# Reshaping a minibinder against a Bacteroidota N-acetyltransferase

The target was an N-acetyltransferase from Bacteroidota.

Target sequence: MIRSFQKEDTGQLLEIYNHYVKTSISTLDIDEVNLETFSKEMERIASRYPFIVYTKGKQVLAYAYVNLWKAKQGYDKTVESTVYIHESLVGQGIGTLMYRHLNKILKTKGYQCVIACLSLPNAISVALHEKIGFNKVAHFPGIAVKFDKKIDVGYWQLDIV

Starting minibinder: VEYEPSPSELLMMRLNDELSEAKESGASGARIRRLRRLIKLLDDMGDAADRDPEAFRRRAAAI

Computed backbone of the complex, before any changes:
């Protein structure tokens, strides 16, 4: 089932997120995030922007949201997207499902542009974004460090209106 | 405004639920492989599965 984020989901979202913090470059957070900090940020985003979860029974298995791209008013119709999938479901079309649902909400709300920030390499995430219709628009070589390695960051853009 | 899932989105959710249940119940390898192939077909077709449901059904029948 896909539904809106609820405050009670935060613990399970954090378990998904902190797994990627520890094991991947999919996030550039280095240290695991505590529940209080994560909860405040998730609730702040959900109060202003579309925020959906994918569930099976009581289990939360994926989440997606958008947030502010930049504060200046000229960017008001542009958002930055985030999607995380529980590791057990990666490669099962859940990312596509989440993005299609999210983007339909964004179109109804009058948003025009979505930016995704991808740490590279990440072939699965790149393939997902390009399947949805994102195009790569920027590449910053070596601007982050994780696991004692320089990490490239790319930006993909989707025009939804 | 809430968005109602399309037929292909509902089917994708149902196929993922079926795959999870099949894995938990120890279903045959053949059933698990078929469910994964159906999920991949639906994922590859995307919105085209809603625009042409018969094309999806024909390709699914070959799996």

Nothing here was measured: every structure and every effect on binding is a computed prediction.

## The N-terminal loop and helix 1

In terms of predicted binding, Y3->R/E9->N/D17->E was a long step backward from the starting design, which remained the incumbent. Binder Y3 had rested on target K104, while E9 had formed a salt bridge to that lysine and lain against target L97 and R100. Binder D17 had only grazed the surface. The mutant could not be placed reliably, so its contacts were unknown, and no single mutation could be blamed.

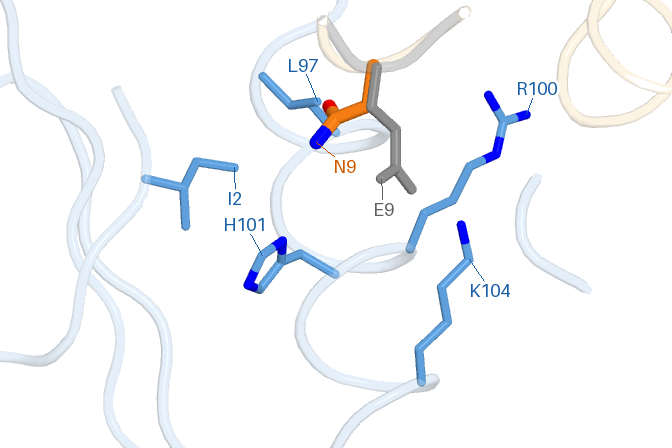
E9->N laid onto the earlier pose, with the old side chain gray, the new one orange, and target L97, R100 and K104 among the residues in blue. Throughout, dashed lines are the polar contacts of just the one model drawn; some don't hold up in repeat predictions, and the text doesn't count them.

The binder was next altered by Y3->F/E9->M, and its modelled grip tightened. Binder F3 lay against target I105 and T108, where tyrosine had touched K104. Binder M9 gave up the salt bridge but kept target L97 and R100 and added H101. This target helix appeared to favor nonpolar partners, although the mutations shared the credit. Both were carried forward.

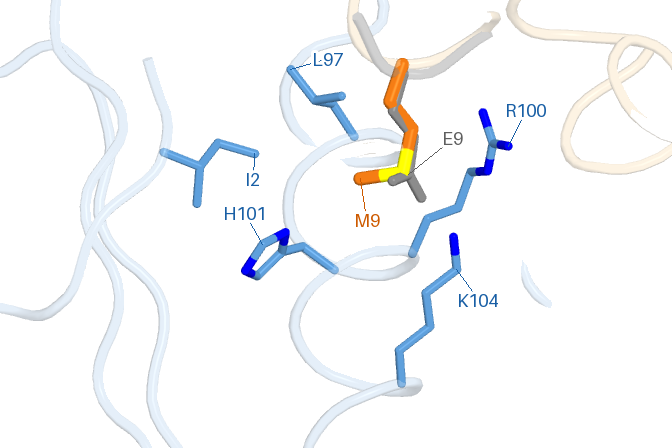
E9->M beside target L97, R100, H101 and K104.

F3->V/L19->F came out as probably indistinguishable from the incumbent in predicted affinity, and was not kept. Binder V3 retained target I105 and exchanged T108 for K104, which also gained a backbone hydrogen bond involving binder E4. Binder F19 settled on target Q92, which leucine had hardly reached. Either both mutations were nearly neutral or their effects cancelled.

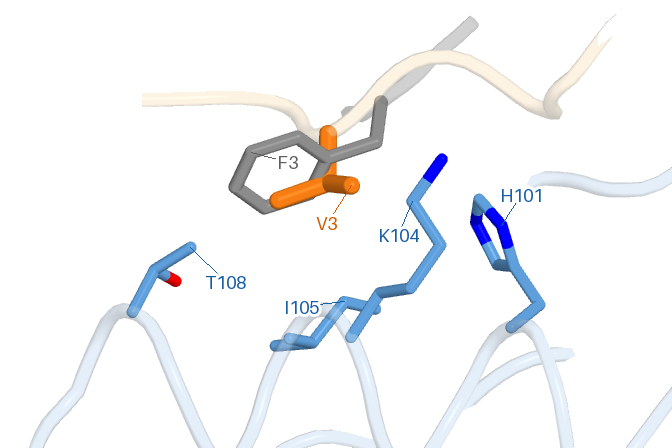
F3->V with target H101, K104, I105 and T108.

## Helix 2

For computed binding, D43->E was a step backward, and the aspartate stayed. Binder D43 had touched target G93, hydrogen-bonded to T96 and formed a salt bridge with K131. Glutamate kept the hydrogen bond but merely leaned on the lysine. Binder M12 picked up target G93, while binder S6 and I39 lost target R100 and Q92, respectively. With the charge unchanged, the extra methylene presumably spoiled the geometry.

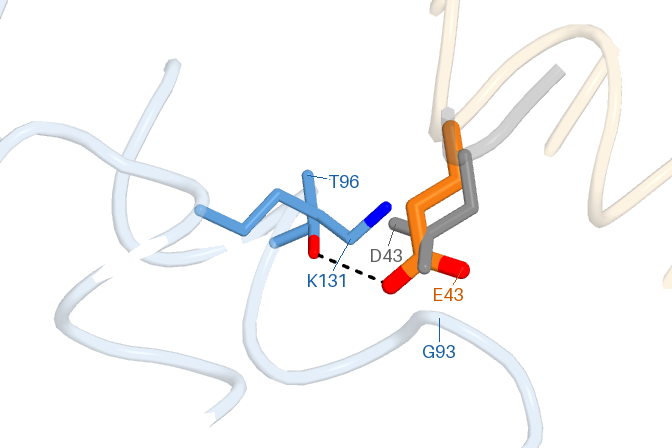
D43->E with target G93, T96 and K131.

## The loop and the first turn of helix 1

With F3->Q/S8->D/M9->Q, the predicted grip loosened greatly, and the incumbent stood. No dependable bound arrangement emerged. Glutamines replaced the nonpolar side chains that had covered target I105, T108, L97 and H101, which plausibly made those surfaces less rewarding to bury. Binder S8 had hydrogen-bonded to target R100. An aspartate might suit that arginine, but its own effect could not be separated.

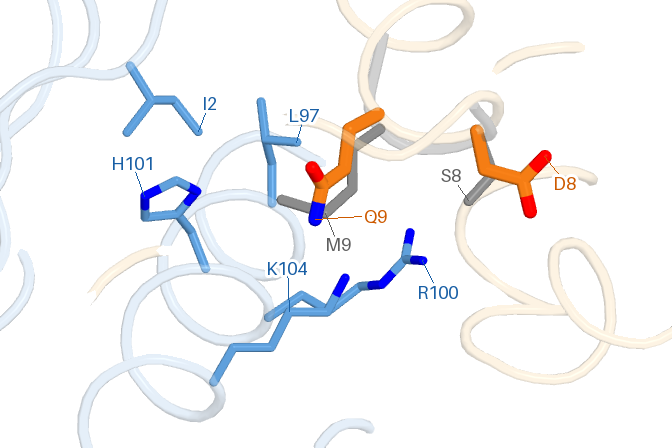
M9->Q and S8->D laid onto the earlier pose, near target L97, R100, H101 and K104.

F3->G alone was flagged as probably far looser than the incumbent and was dropped. Again the model found no convincing way to seat the binder. Glycine removed the ring that had covered target I105 and T108, and it also makes a backbone more flexible. Since valine had been tolerated in a double mutant, the loop seemed to need some nonpolar bulk here, though not necessarily a ring.

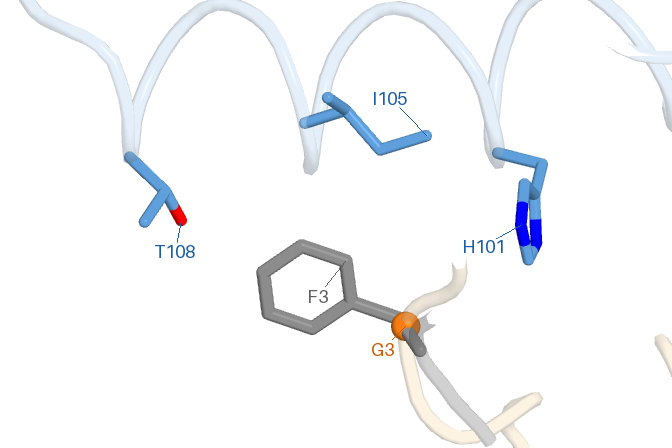
F3->G with target H101, I105 and T108.

## Along the binding face of helix 1

In predicted binding, P5->L/L19->F/S20->L improved on the incumbent and replaced it. Binder L5 reached target I2 and H101, where proline had made no lasting contact. Binder F19 lay on target Q92, and L20 met target L89, whereas serine had only brushed K56. Binder D17 and E21 also engaged target K56, the latter through a salt bridge, and binder D43 gained a backbone hydrogen bond with target K131. Broader nonpolar coverage was a likely cause, but no mutation was isolated.

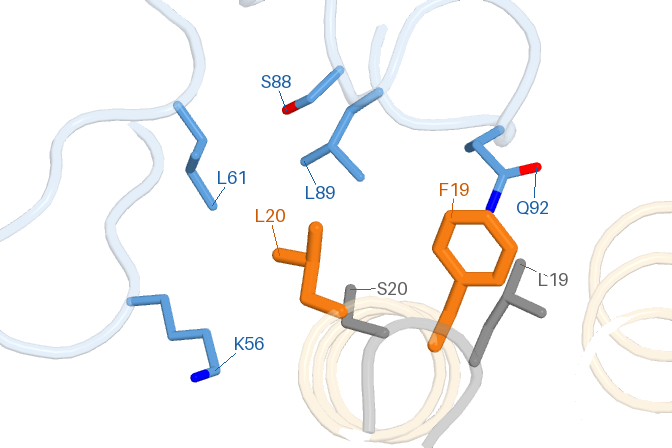
S20->L and L19->F near target K56, L89 and Q92.

Changing the binder by M13->L/E21->R loosened its computed hold, so neither mutation was retained. Binder L13 kept target I2, Y54 and L97 but lost M1. Binder R21 put a positive charge near target K56 and forfeited the salt bridge. Binder E24 took over that pairing, while D17 lost contact. Charge repulsion or leucine's different shape could each have contributed.

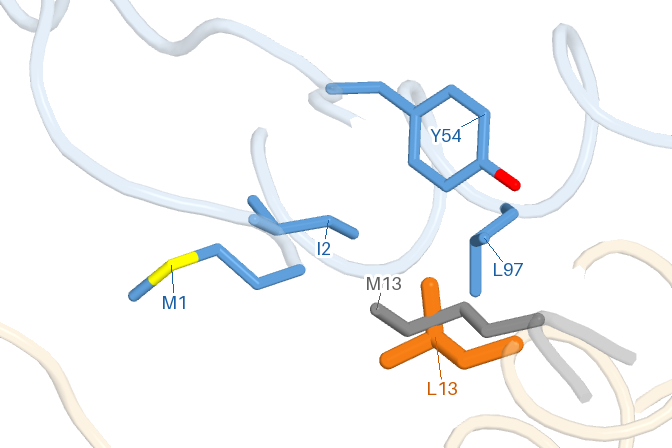
M13->L among target M1, I2, Y54 and L97.

F19->S registered as probably much looser than the incumbent, which kept its phenylalanine. The ring had lain against target Q92, and serine scarcely reached it. No other contact change accompanied this large predicted loss, suggesting that bulk at binder position 19 mattered. Even a polar residue like glutamine offers methylenes and a flat amide to pack against.

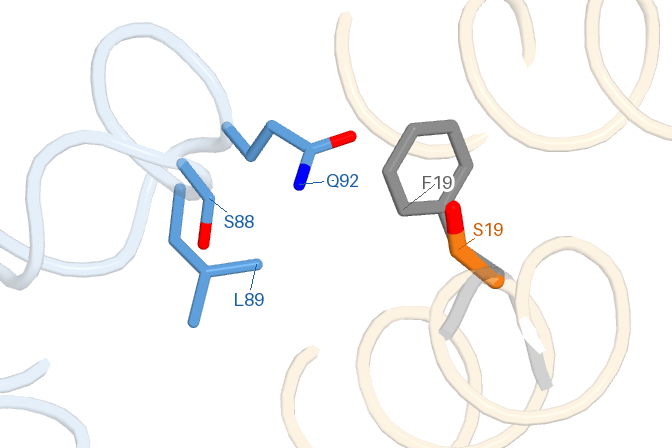
F19->S with target S88, L89 and Q92.

As modelled, N16->L/D47->E was a setback for binding and was discarded. Binder N16 had hydrogen-bonded to the backbone of target Q92. Leucine kept target I94 and added Y54, but could not make that bond. Binder E47 lost the aspartate's salt bridge to target R100, and the packing of binder D17 and I39 disappeared along with the backbone bond involving D43. Added nonpolar contact apparently did not repay these losses.

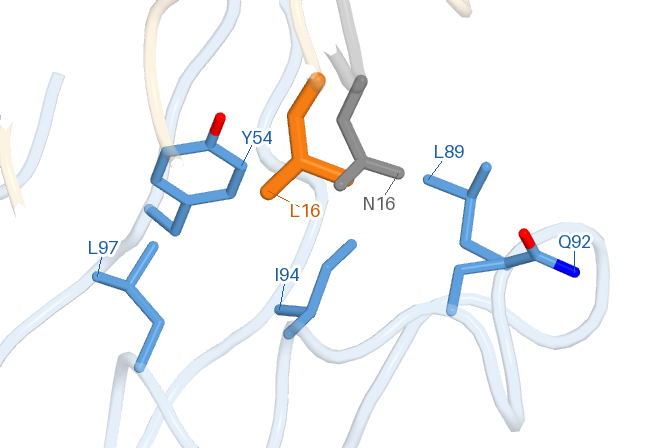
N16->L near target Y54, Q92 and I94.

The binder was then altered by M13->I alone, which tightened its predicted grip and gave a new incumbent. Methionine had touched target M1, I2, Y54 and L97, whereas isoleucine touched only Y54 and L97. The contacts therefore did not explain the gain. Perhaps the stiffer, beta-branched side chain fitted more snugly or lost less freedom on binding.

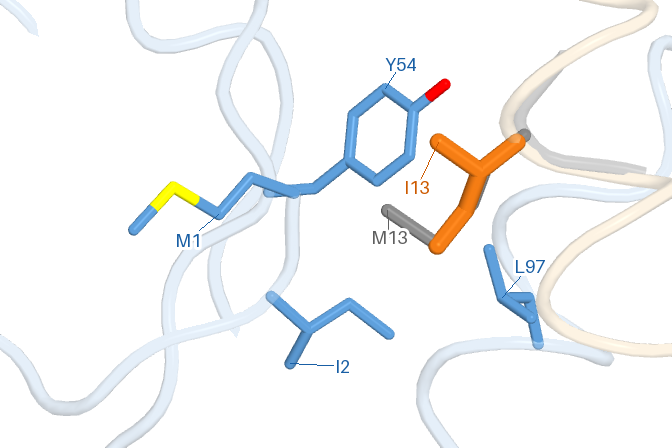
M13->I among target M1, I2, Y54 and L97.

## Helix 1 and the neighboring helices

L20->F/R36->V/D50->E was flagged as probably far looser than the incumbent and went no further. Binder F20 still touched target K56 but lost leucine's contact with L89. Binder position 36 only skimmed target Q92 with either side chain. Binder D50 had formed a salt bridge with target R100, which glutamate failed to keep. The contacts pointed toward positions 20 and 50 without distinguishing between them.

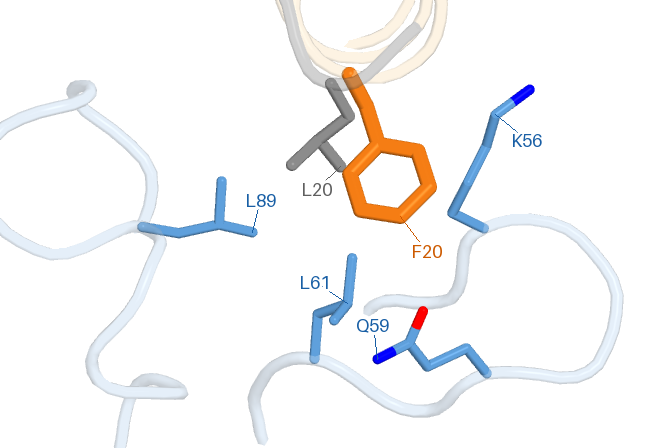
L20->F with target K56, Q59, L61 and L89.

In terms of expected binding, M12->Q/E21->V fell far behind the incumbent and was rejected. Binder Q12 actually did more than methionine had, bonding to the backbone of target G93 and resting on L97, while binder V21 largely let go of target K56. Binder L5 and I13 gained target I2, but I13 lost target L97 and binder N16 lost target I94. The new hydrogen bond may have come at the expense of central packing.

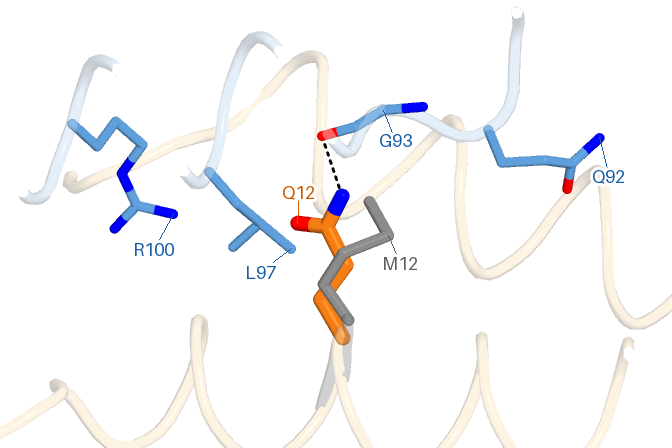
M12->Q with target Q92, G93, L97 and R100.

Under I13->A/F19->L, the modelled hold weakened sharply, leaving the incumbent in place. The mutant had no trustworthy bound position. Binder I13 had sat on target Y54 and L97, and binder F19 on target L89 and Q92. Both side chains shrank, but earlier designs had docked with L19, so a cavity left by alanine was the likelier, though unproven, cause.

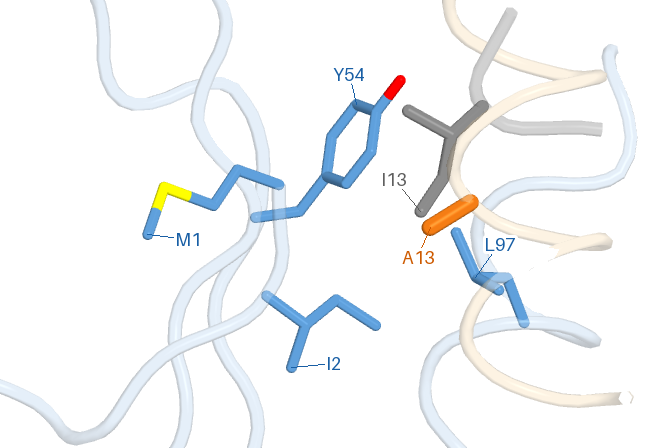
I13->A among target M1, I2, Y54 and L97.

M9->E/L20->D/D47->E was predicted to be looser than the incumbent and was set aside. Binder E9 bridged to target K104 and hydrogen-bonded to H101, while binder D20 did likewise with target K56 and Q92. Binder E47 only grazed target K104. However, binder position 20 lost target L89, binder I13 lost target L97, and binder S6 and S8 lost their bonds to target R100. The new salt bridges probably could not offset the lost packing and the cost of stripping water from carboxylates.

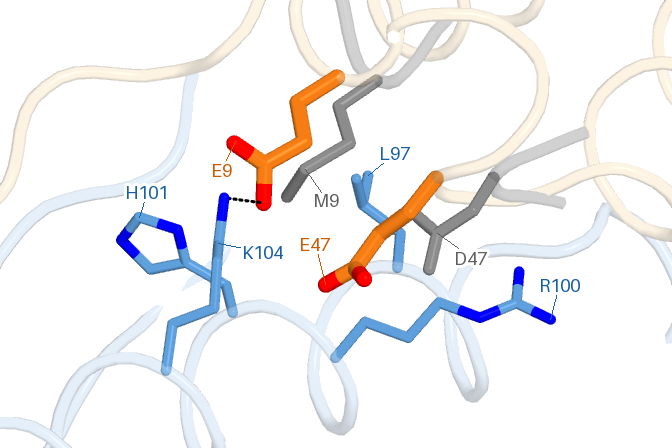
M9->E and D47->E near target L97, R100, H101 and K104.

## Helix 3

In computed binding, G46->W was an improvement over the incumbent and was adopted. Glycine had hardly touched target R100, whereas tryptophan spread across T96, L97 and R100. Binder I13 also gained target I2. Binder S6 and S8 lost their hydrogen bonds to target R100, and binder D43 left target G93, so the surface buried by the indole apparently outweighed those interactions.

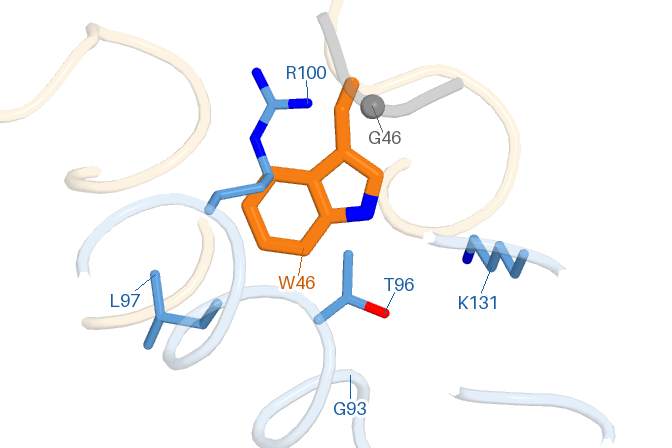
G46->W near target T96, L97 and R100.

## The whole interface

That mutant was the best design overall, predicted to bind far better than the starting sequence, and its interface was modelled with confidence. It carried Y3->F/P5->L/E9->M/M13->I/L19->F/S20->L/G46->W.

Final sequence: VEFELSPSMLLMIRLNDEFLEAKESGASGARIRRLRRLIKLLDDMWDAADRDPEAFRRRAAAI

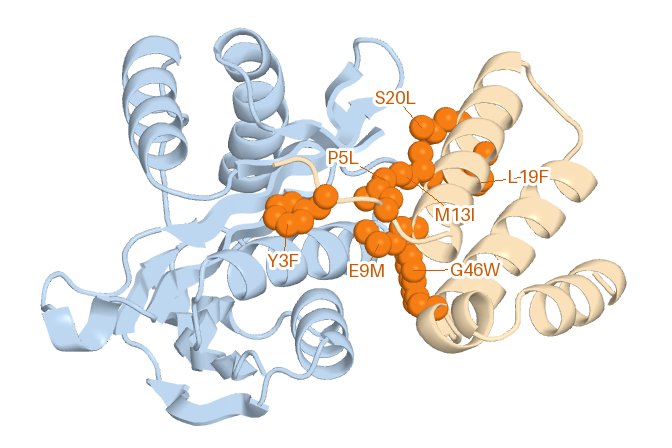
The final complex, with the target pale blue, the binder pale orange and side chains that differ from the start as orange spheres.

The predictions favored a largely nonpolar binder face over target Y54, L89, L97, H101 and I105. Single mutations gave the clearest evidence, supporting hydrophobic bulk at binder positions 3 and 19, isoleucine over methionine at 13, and tryptophan over glycine at 46. Binder L5, M9 and L20 extended that face, although their support came only from combined mutations.

Around this core, the models preferred short polar side chains on the binder: N16 for the backbone of target Q92, D43 for target K131, and D47 and D50 for target R100. They also favored designs that kept binder E21 near target K56. Of these, only D43 was tested alone.

The changes to avoid, on these predictions, were shrinking the hydrophobic anchors to very small residues, lengthening the interface aspartates to glutamate, and trading nonpolar packing for polar groups, even when those groups made new hydrogen bonds or salt bridges.